# Mutations in a minibinder against the FAD-binding domain of XylA

The target was the FR-type FAD-binding domain of XylA, the electron transfer component of xylene/toluene monooxygenase from Pseudomonas putida.

Target sequence: PIETSALISKQKRLAHDIVEMEVVPDKQIAFYPGQYADVECAECSAVRSYSFSAPPQPDGSLSFHVRLVPGGVFSGWLFGGDRTGATLTLRAPYGQFGLH

Starting minibinder, 92 residues: GDDDKYELILKYENGKIKILDVDKVEFIDGMALVYLNHKGKDLLLSVTIEKVFSEDFVEINIWGAAPDSDDFVPVKPEFFNTKRAFLRRLKQ

Here is the predicted structure of the unmutated complex.
Amino acid sequence: PIETSALISKQKRLAHDIVEMEVVPDKQIAFYPGQYADVECAECSAVRSYSFSAPPQPDGSLSFHVRLVPGGVFSGWLFGGDRTGATLTLRAPYGQFGLH
Amino acid sequence: GDDDKYELILKYENGKIKILDVDKVEFIDGMALVYLNHKGKDLLLSVTIEKVFSEDFVEINIWGAAPDSDDFVPVKPEFFNTKRAFLRRLKQ
Repeated sequence: PIETSALISKQKRLAHDIVEMEVVPDKQIAFYPGQYADVECAECSAVRSYSFSAPPQPDGSLSFHVRLVPGGVFSGWLFGGDRTGATLTLRAPYGQFGLH
Repeated sequence: GDDDKYELILKYENGKIKILDVDKVEFIDGMALVYLNHKGKDLLLSVTIEKVFSEDFVEINIWGAAPDSDDFVPVKPEFFNTKRAFLRRLKQ
């Protein structure tokens, strides 16, 4: 996996309990469907893993769908305000891809 | 609409097929959110539409499973070790 800083560039409510979080990483990350990233949020003192929710964007942006969960530190932080411009640390990709 | 019934069809490299009941599908700009209950847990799958065969039958790529907790639970291989996956709308 690669470690990189990333900025939250877009935050859009898709459903009452789902937010689309788009981030722009400093380093390009290659990944396949089913792979995931460790997302470290220093501001909320949390590390959580999220699957990539869409193919890589041409500009290198990465997309995650974050579900609001009761008592969730990162999901609560994200749903609690407009976090665009916040810096995260990503480590990715993790996980198996395809049948080999 | 909202009362439509869907199935998630997973086809594996070895030819095995699994068919799972889907609680709800929400289509969003070339993607869909697929809601299902699996082994007593509500799951959300983020999928992209790969090919449309008909209004009732589409091929998809499964990108992520959002668990019902903030802790990451590894997505079971059965959703991501598929060769092909499909959504089928069931007619009444």

The site on the target included the strand residues L14, I18, Y36, R48 to S51, H65 and R67. Around them lay loops carrying D17, F31 to G34, F52 to P56, V69 and P70, and a short helical stretch from V73 to S75.

All structures and changes in binding described here were computed, and none was measured in the laboratory. Each candidate was made by mutating the reference, meaning the best design up to that point, and was ranked against it.

## L43W+W63L

With L43W+W63L, predicted binding suffered. The mutations enlarged a side chain on binder strand 5 and replaced an aromatic ring system with a smaller aliphatic group on strand 6. Neither the starting design nor this candidate could be placed reliably on the target, so contacts could not explain the result. The starting design remained the reference.

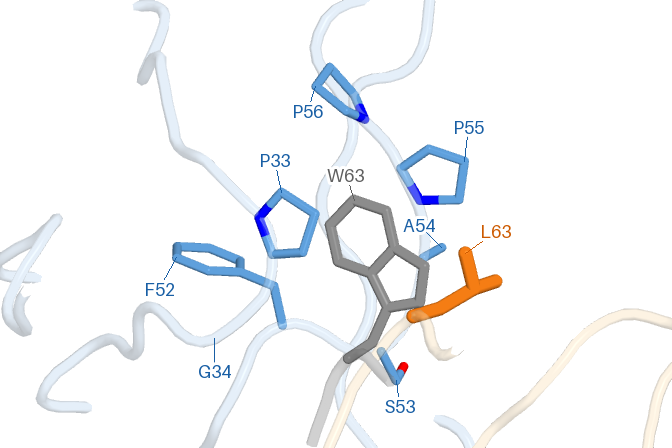
W63L is shown with target P33, G34 and F52 to P56, with the old side chain in gray, the new one in orange and target residues in blue. Dashes in these pictures mark polar contacts in a single prediction; the text follows the consensus of the predictions, so the two can differ.

## Y35R+D70E

Modelled binding to the target was improved under Y35R+D70E, and the binder now took up a well-defined position. On strand 4, binder R35 formed a salt bridge with target D17, although it also lay near the like charge of target R67. In a loop, binder E70 formed a salt bridge with target R48 and rested against target V69, G72 and F74. It also hydrogen-bonded to target S75 and to the backbone of target V73, F74 and S75.

Backbone amides at the start of a helix suit a carboxylate, and glutamate may have reached them more easily than the shorter aspartate. The two mutations were not tested separately, and both were carried forward.

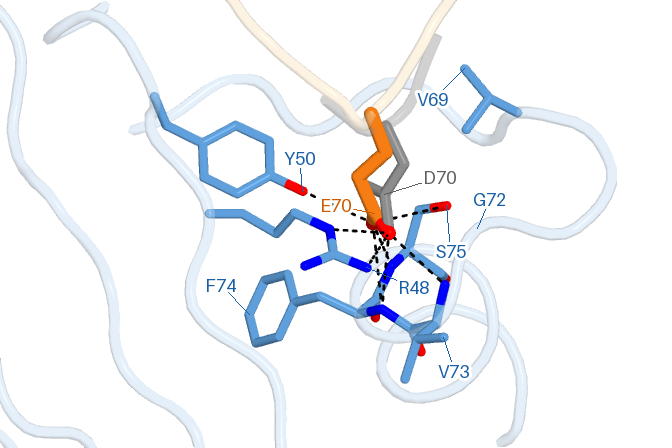
D70E is shown with target R48, Y50, V69 and G72 to S75.

## E13P

E13P was likely an improvement, according to the prediction. Neither glutamate nor proline at this binder loop position made a consistent contact with the target, but elsewhere binder D42 gained a salt bridge with target R67. Proline restricts the backbone and the mutation removed a charge, so an indirect effect was plausible, though the contacts did not establish one. The candidate became the reference.

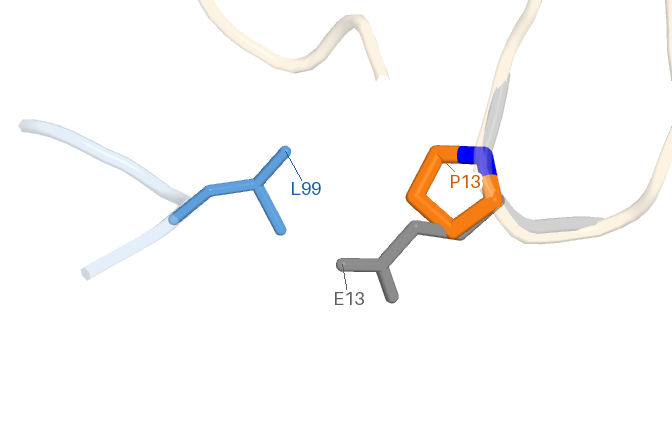
E13P is shown with target L99, with the earlier binder superimposed on the new pose.

## N81V

Following N81V, the binder was expected to hold the target about as tightly as the reference. Binder N81, in a loop, had only grazed target F97, G98 and L99, and valine grazed F97 alone. A hydrophobic side chain probably had too little surface to bury there to make a difference. The mutation was not kept.

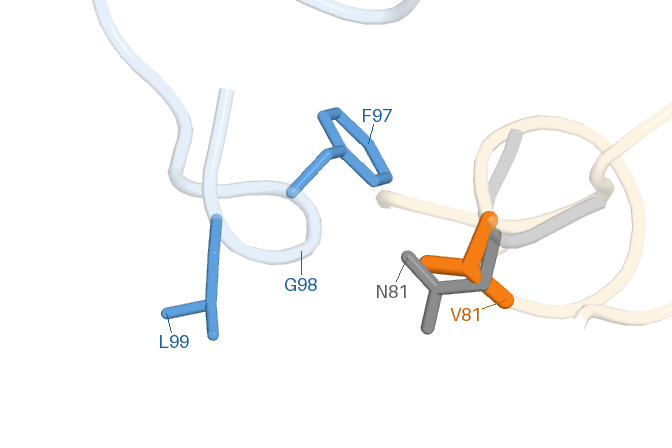
N81V is shown with target F97, G98 and L99.

## N61Q+A65V

Predicted affinity rose with N61Q+A65V, both on binder strand 6. Asparagine 61 had made no lasting contact, whereas the longer glutamine lay against target P33. Position 65 kept its backbone hydrogen bond to target S51. Elsewhere, binder E70 gained packing and a backbone-directed hydrogen bond at target F74, binder P74 met target S49, and binder M31 lost its contact with target H65.

The extra reach of glutamine or the preference of valine for strands could have helped, and the candidate did not distinguish between them. Both mutations entered the reference.

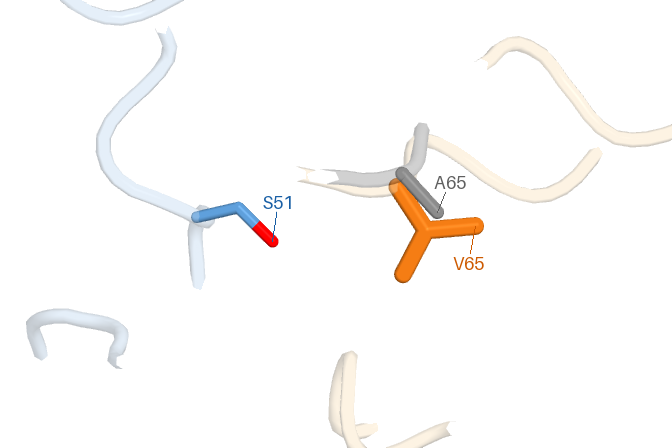
A65V is shown with target S51.

## R35I+L43V

Under R35I+L43V, computed affinity for the target went down. Isoleucine at binder position 35 gave up the salt bridge to target D17 and made no consistent contact in its place. Position 43, on strand 5, only brushed target R67 with either side chain. Binder L33 and L44 gained some packing, while binder S46 lost its packing against target H65.

Loss of the salt bridge was the simplest explanation, although a cost from L43V could not be excluded. The reference was unchanged.

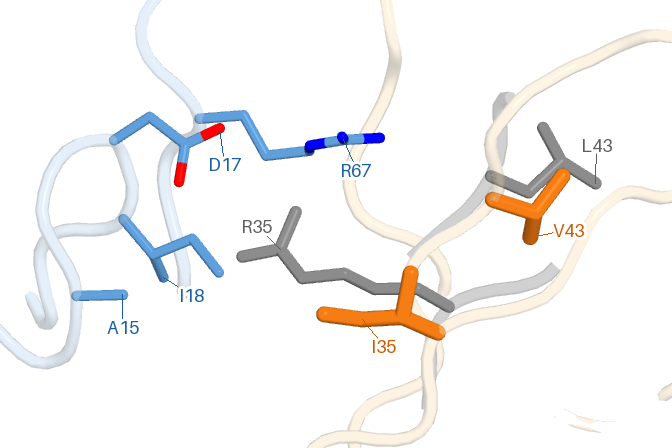
R35I+L43V is shown with target A15, D17, I18 and R67.

## I28V

I28V was likely neutral for predicted binding. On strand 3, binder I28 had packed against target L14, which the shorter valine scarcely reached. Binder D29 gained a salt bridge with target K12, and binder M31 regained contact with target H65, which may have offset the loss. Isoleucine was retained.

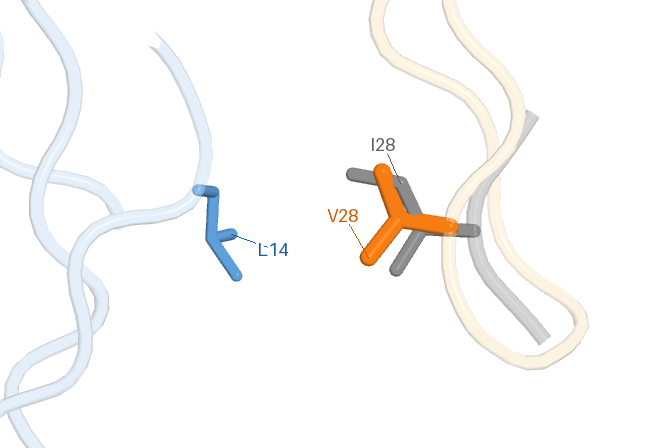
I28V is shown with target L14.

## S69I

Following S69I, the binder was predicted to bind about as tightly as the reference. Serine and isoleucine at this loop position both made only glancing contact with target V69. The added hydrophobic bulk apparently found nothing to fill, and the mutation was not carried forward.

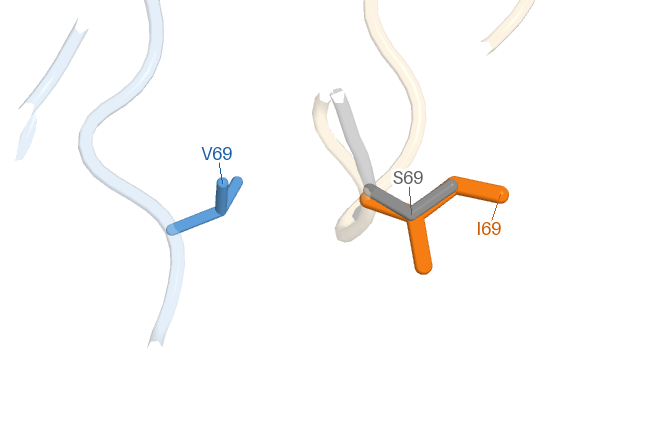
S69I is shown with target V69.

## P13I+N81Q

In the case of P13I+N81Q, modelled binding was essentially unaffected. Binder P13 had by now come into slight contact with target L99, which isoleucine did not maintain. At binder position 81, a marginal contact with target Q96 gave way to one with target F97. Both loop positions appeared to be peripheral, and the reference stood.

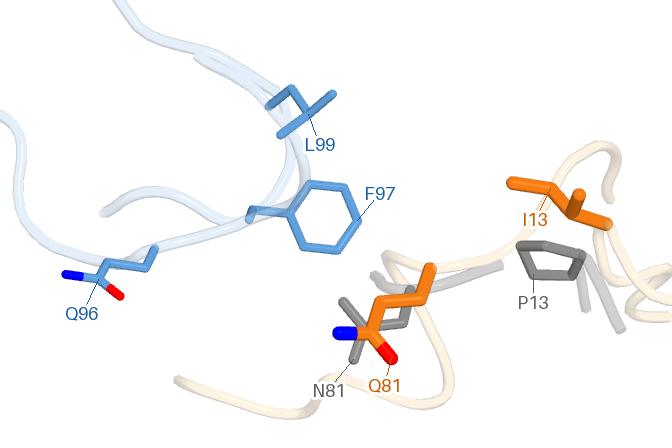
P13I+N81Q is shown with target Q96, F97 and L99.

## G64W

Predicted binding to the target was severely impaired under G64W. Binder G64, on strand 6, had lain just within reach of target S51 and F52. Tryptophan packed against target S51 and H65, and binder M31 shifted from target A54 to H65. Binder S46 lost its packing on target S53, and the backbone of binder D42 lost its hydrogen bond to target R67.

These scattered losses suggested that the absence of a side chain let the two surfaces sit close together, and that the large ring disturbed the fit. Glycine was retained.

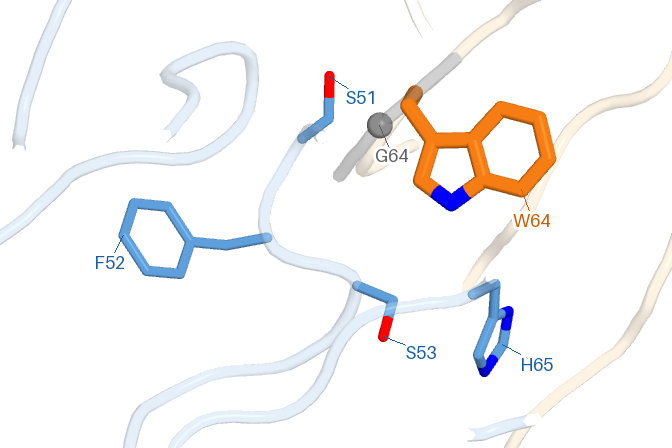
G64W is shown with target S51, F52, S53 and H65.

## D68V+S69Y

D68V+S69Y was likely a setback for predicted binding. In the binder loop, D68 had only skimmed target R67 and V69, while valine packed against R67. Tyrosine 69 remained as marginal to target V69 as serine had been. The neighbouring binder E70 lost its hydrogen bond to target Y50 and its packing on target F74, and binder D42 lost its backbone hydrogen bond to target R67.

The pair may have shifted the loop at a cost greater than the new packing repaid. Neither mutation was kept.

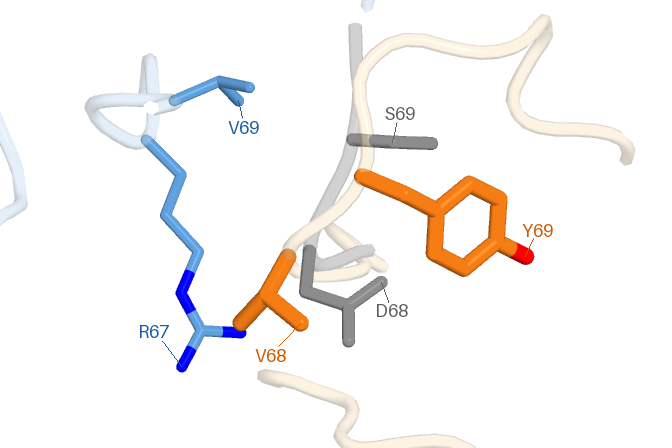
D68V+S69Y is shown with target R67 and V69.

## E26A

Under E26A, computed affinity held steady. Binder E26, on strand 3, had made only a faint contact with target A15, and alanine made no consistent one. Binder L33 gained packing on target L14 without a clear benefit. The glutamate seemed to contribute little to the interface, and the reference stayed as it was.

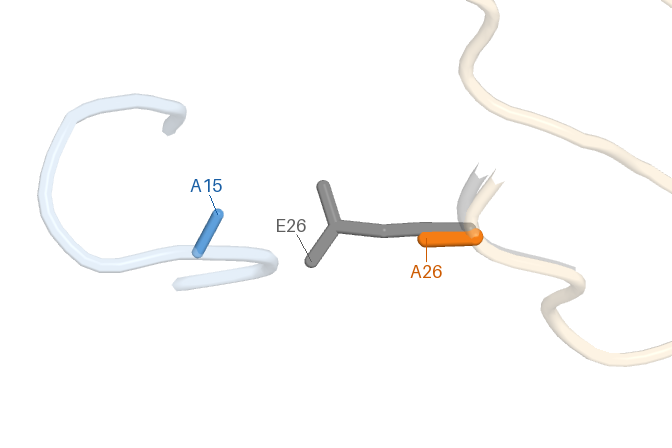
E26A is shown with target A15.

## S46T

With S46T, predicted binding suffered badly. On binder strand 5, threonine reproduced the contacts of serine, packing against target S53 and H65 and hydrogen-bonding to H65. The losses lay along the adjacent target loop, where A54, P55 and P56 lost their contacts with binder M31, T48 and W63, respectively.

An added methyl group in a tight space may have been enough to push that loop away from the binder. The mutation was rejected.

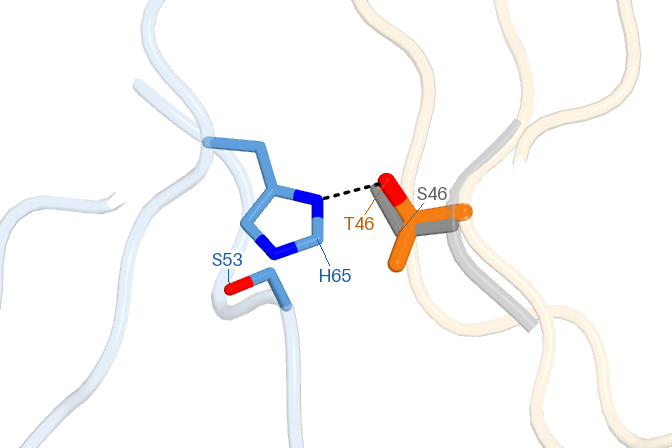
S46T is shown with target S53 and H65.

## S46N

Modelled binding was also greatly impaired under S46N. Asparagine kept the packing on target S53 and H65 and the hydrogen bond to H65, yet the same contacts with target A54, P55 and P56 disappeared.

Since a branched and a longer polar side chain gave the same pattern, size was the likely constraint, and hydrogen bonding alone was not enough. Binder S46 was retained.

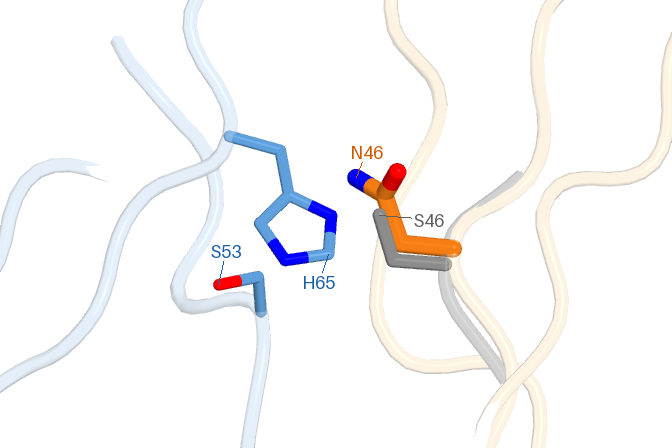
S46N is shown with target S53 and H65.

## L33V+E70G

L33V+E70G was predicted to be a large setback. On strand 4, binder L33 had packed against target I18, whereas valine only brushed target I18 and H65. Glycine at binder position 70 gave up the salt bridge to target R48, the surrounding packing, and the hydrogen bonds to target Y50 and the V73 to S75 stretch. Contacts with target A54 and P55 and the backbone hydrogen bond from binder D42 were also lost, while binder L44 and F80 gained some packing.

Removal of the carboxylate was probably the larger cause, but neither mutation was tested alone. Both were discarded.

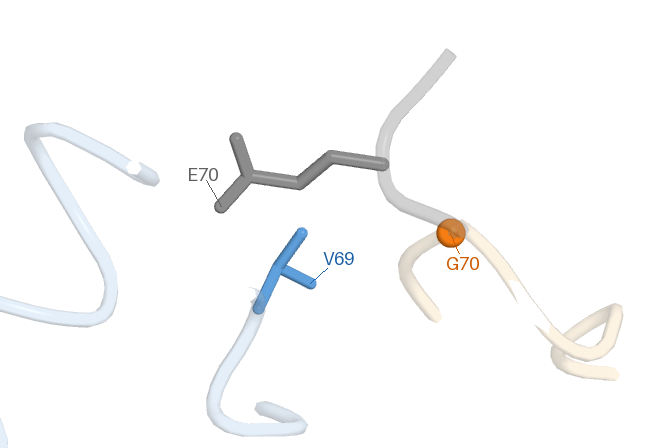
E70G is shown with target V69, with the earlier binder superimposed on the new pose.

## A66T+D68Y

Following A66T+D68Y, the binder was expected to bind the target more tightly. On strand 6, threonine 66 kept the packing and backbone hydrogen bond that alanine had made with target R67. In the loop, tyrosine 68 lay against target R67, V69 and P70, replacing the slight contacts of aspartate. Packing was also gained at target L14 and F97 and lost at target Y36 and S49, and binder E70 lost its hydrogen bond to target Y50.

A flat aromatic ring can cover an arginine side chain and adjacent nonpolar residues, whereas the valine tried earlier had packed only on target R67. That offered a plausible explanation, though each had come with a second mutation. A66T+D68Y was carried forward.

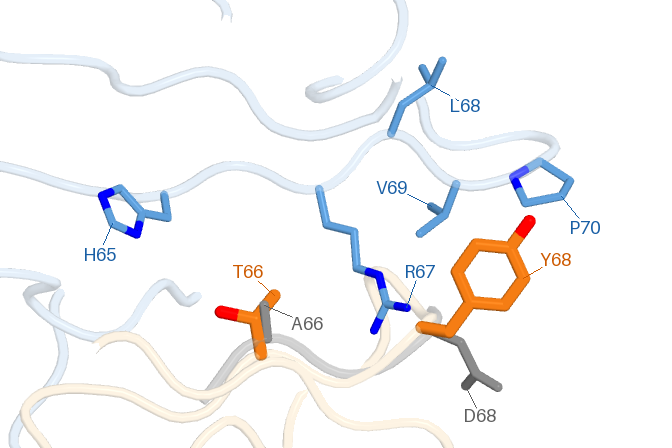
A66T+D68Y is shown with target H65 and R67 to P70.

## F72E

Predicted affinity moved up with F72E. Binder F72, in a loop, had packed against target Y36 and S49, and glutamate only grazed S49. Its neighbours made the gains: binder D71 formed a salt bridge with target R48, binder V73 met target Y36, and binder P74 met target S49. Binder E70 lost its packing on target V69, as did binder V75 and F80 on target F97.

Removing the ring may have let the rest of the loop settle onto the target. The candidate became the reference.

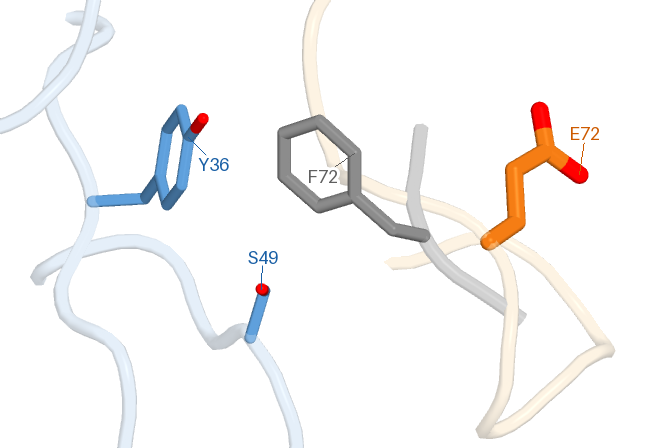
F72E is shown with target Y36 and S49.

## L44W+W63Y

Under L44W+W63Y, computed affinity went down sharply. On binder strand 5, tryptophan 44 kept the contact of leucine with target I18 and added target R67. On strand 6, tyrosine 63 kept the backbone hydrogen bond with target G34 and most of the packing of tryptophan, but no longer reached target P56. New contacts formed at target H65 and S51, but binder R35 lost its salt bridge to target D17, binder T66 its backbone hydrogen bond to target R67, and binder F80 its packing on target P33.

Crowding near target R67, reduced coverage of the prolines, or both could have been responsible. Neither mutation was kept.

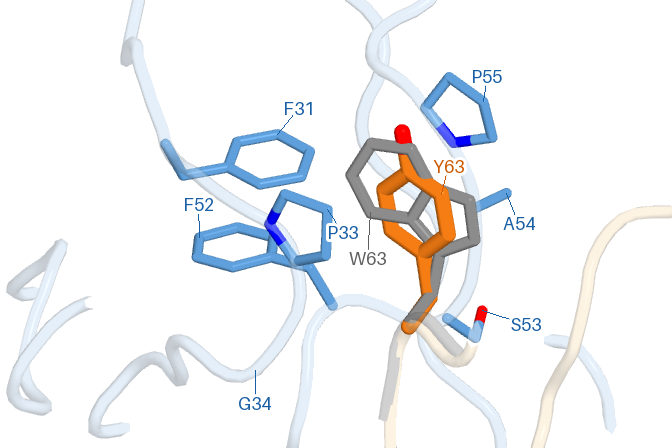
W63Y is shown with target F31, P33, G34 and F52 to P55.

## E13P+Y35R+N61Q+A65V+A66T+D68Y+D70E+F72E

The best design overall was the reference established by F72E. It ranked far above the starting design in predicted binding, and its interface was modelled with confidence.

Final sequence: GDDDKYELILKYPNGKIKILDVDKVEFIDGMALVRLNHKGKDLLLSVTIEKVFSEDFVEIQIWGVTPYSEDEVPVKPEFFNTKRAFLRRLKQ

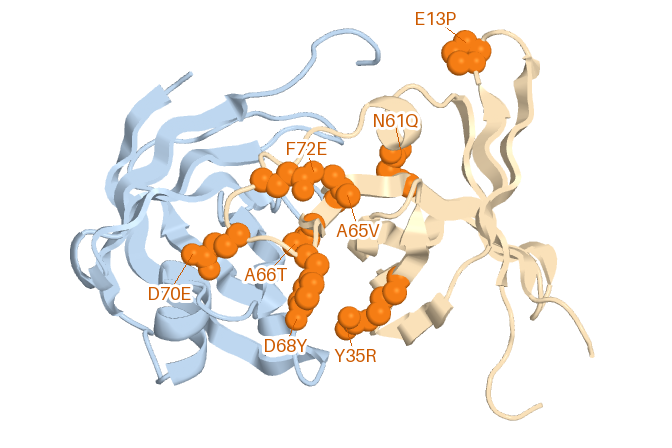
The final complex is shown with the target in pale blue, the binder in pale orange and the side chains that differ from the start as orange spheres.

The predictions favored a binder that laid a strand closely along the target, with backbone hydrogen bonds from binder positions 63, 65 and 66 to target G34, S51 and R67. Tryptophan at binder position 63 spanned target F31, P33 and S53 to P56, and tyrosine at 68 covered target R67, V69 and P70. Aliphatic side chains at binder positions 28, 33 and 44 met target L14 and I18.

The favored polar anchors were a glutamate at binder position 70, facing target R48 and the start of the helix, and an arginine at 35, facing target D17. Binder D42 and D71 added salt bridges to target R67 and R48. The preferences at binder positions 33, 35, 44, 63, 68 and 70 rested on contacts and paired mutations, whereas single mutations supported proline at 13 and glutamate over phenylalanine at 72.

The clearest thing to avoid was added bulk at binder S46 or G64, where larger side chains kept or gained local contacts but sharply lowered predicted binding. The predictions also disfavored candidates that lost the charged anchors at binder positions 35 and 70, and were largely indifferent to the mutations tried singly at 26, 28, 69 and 81.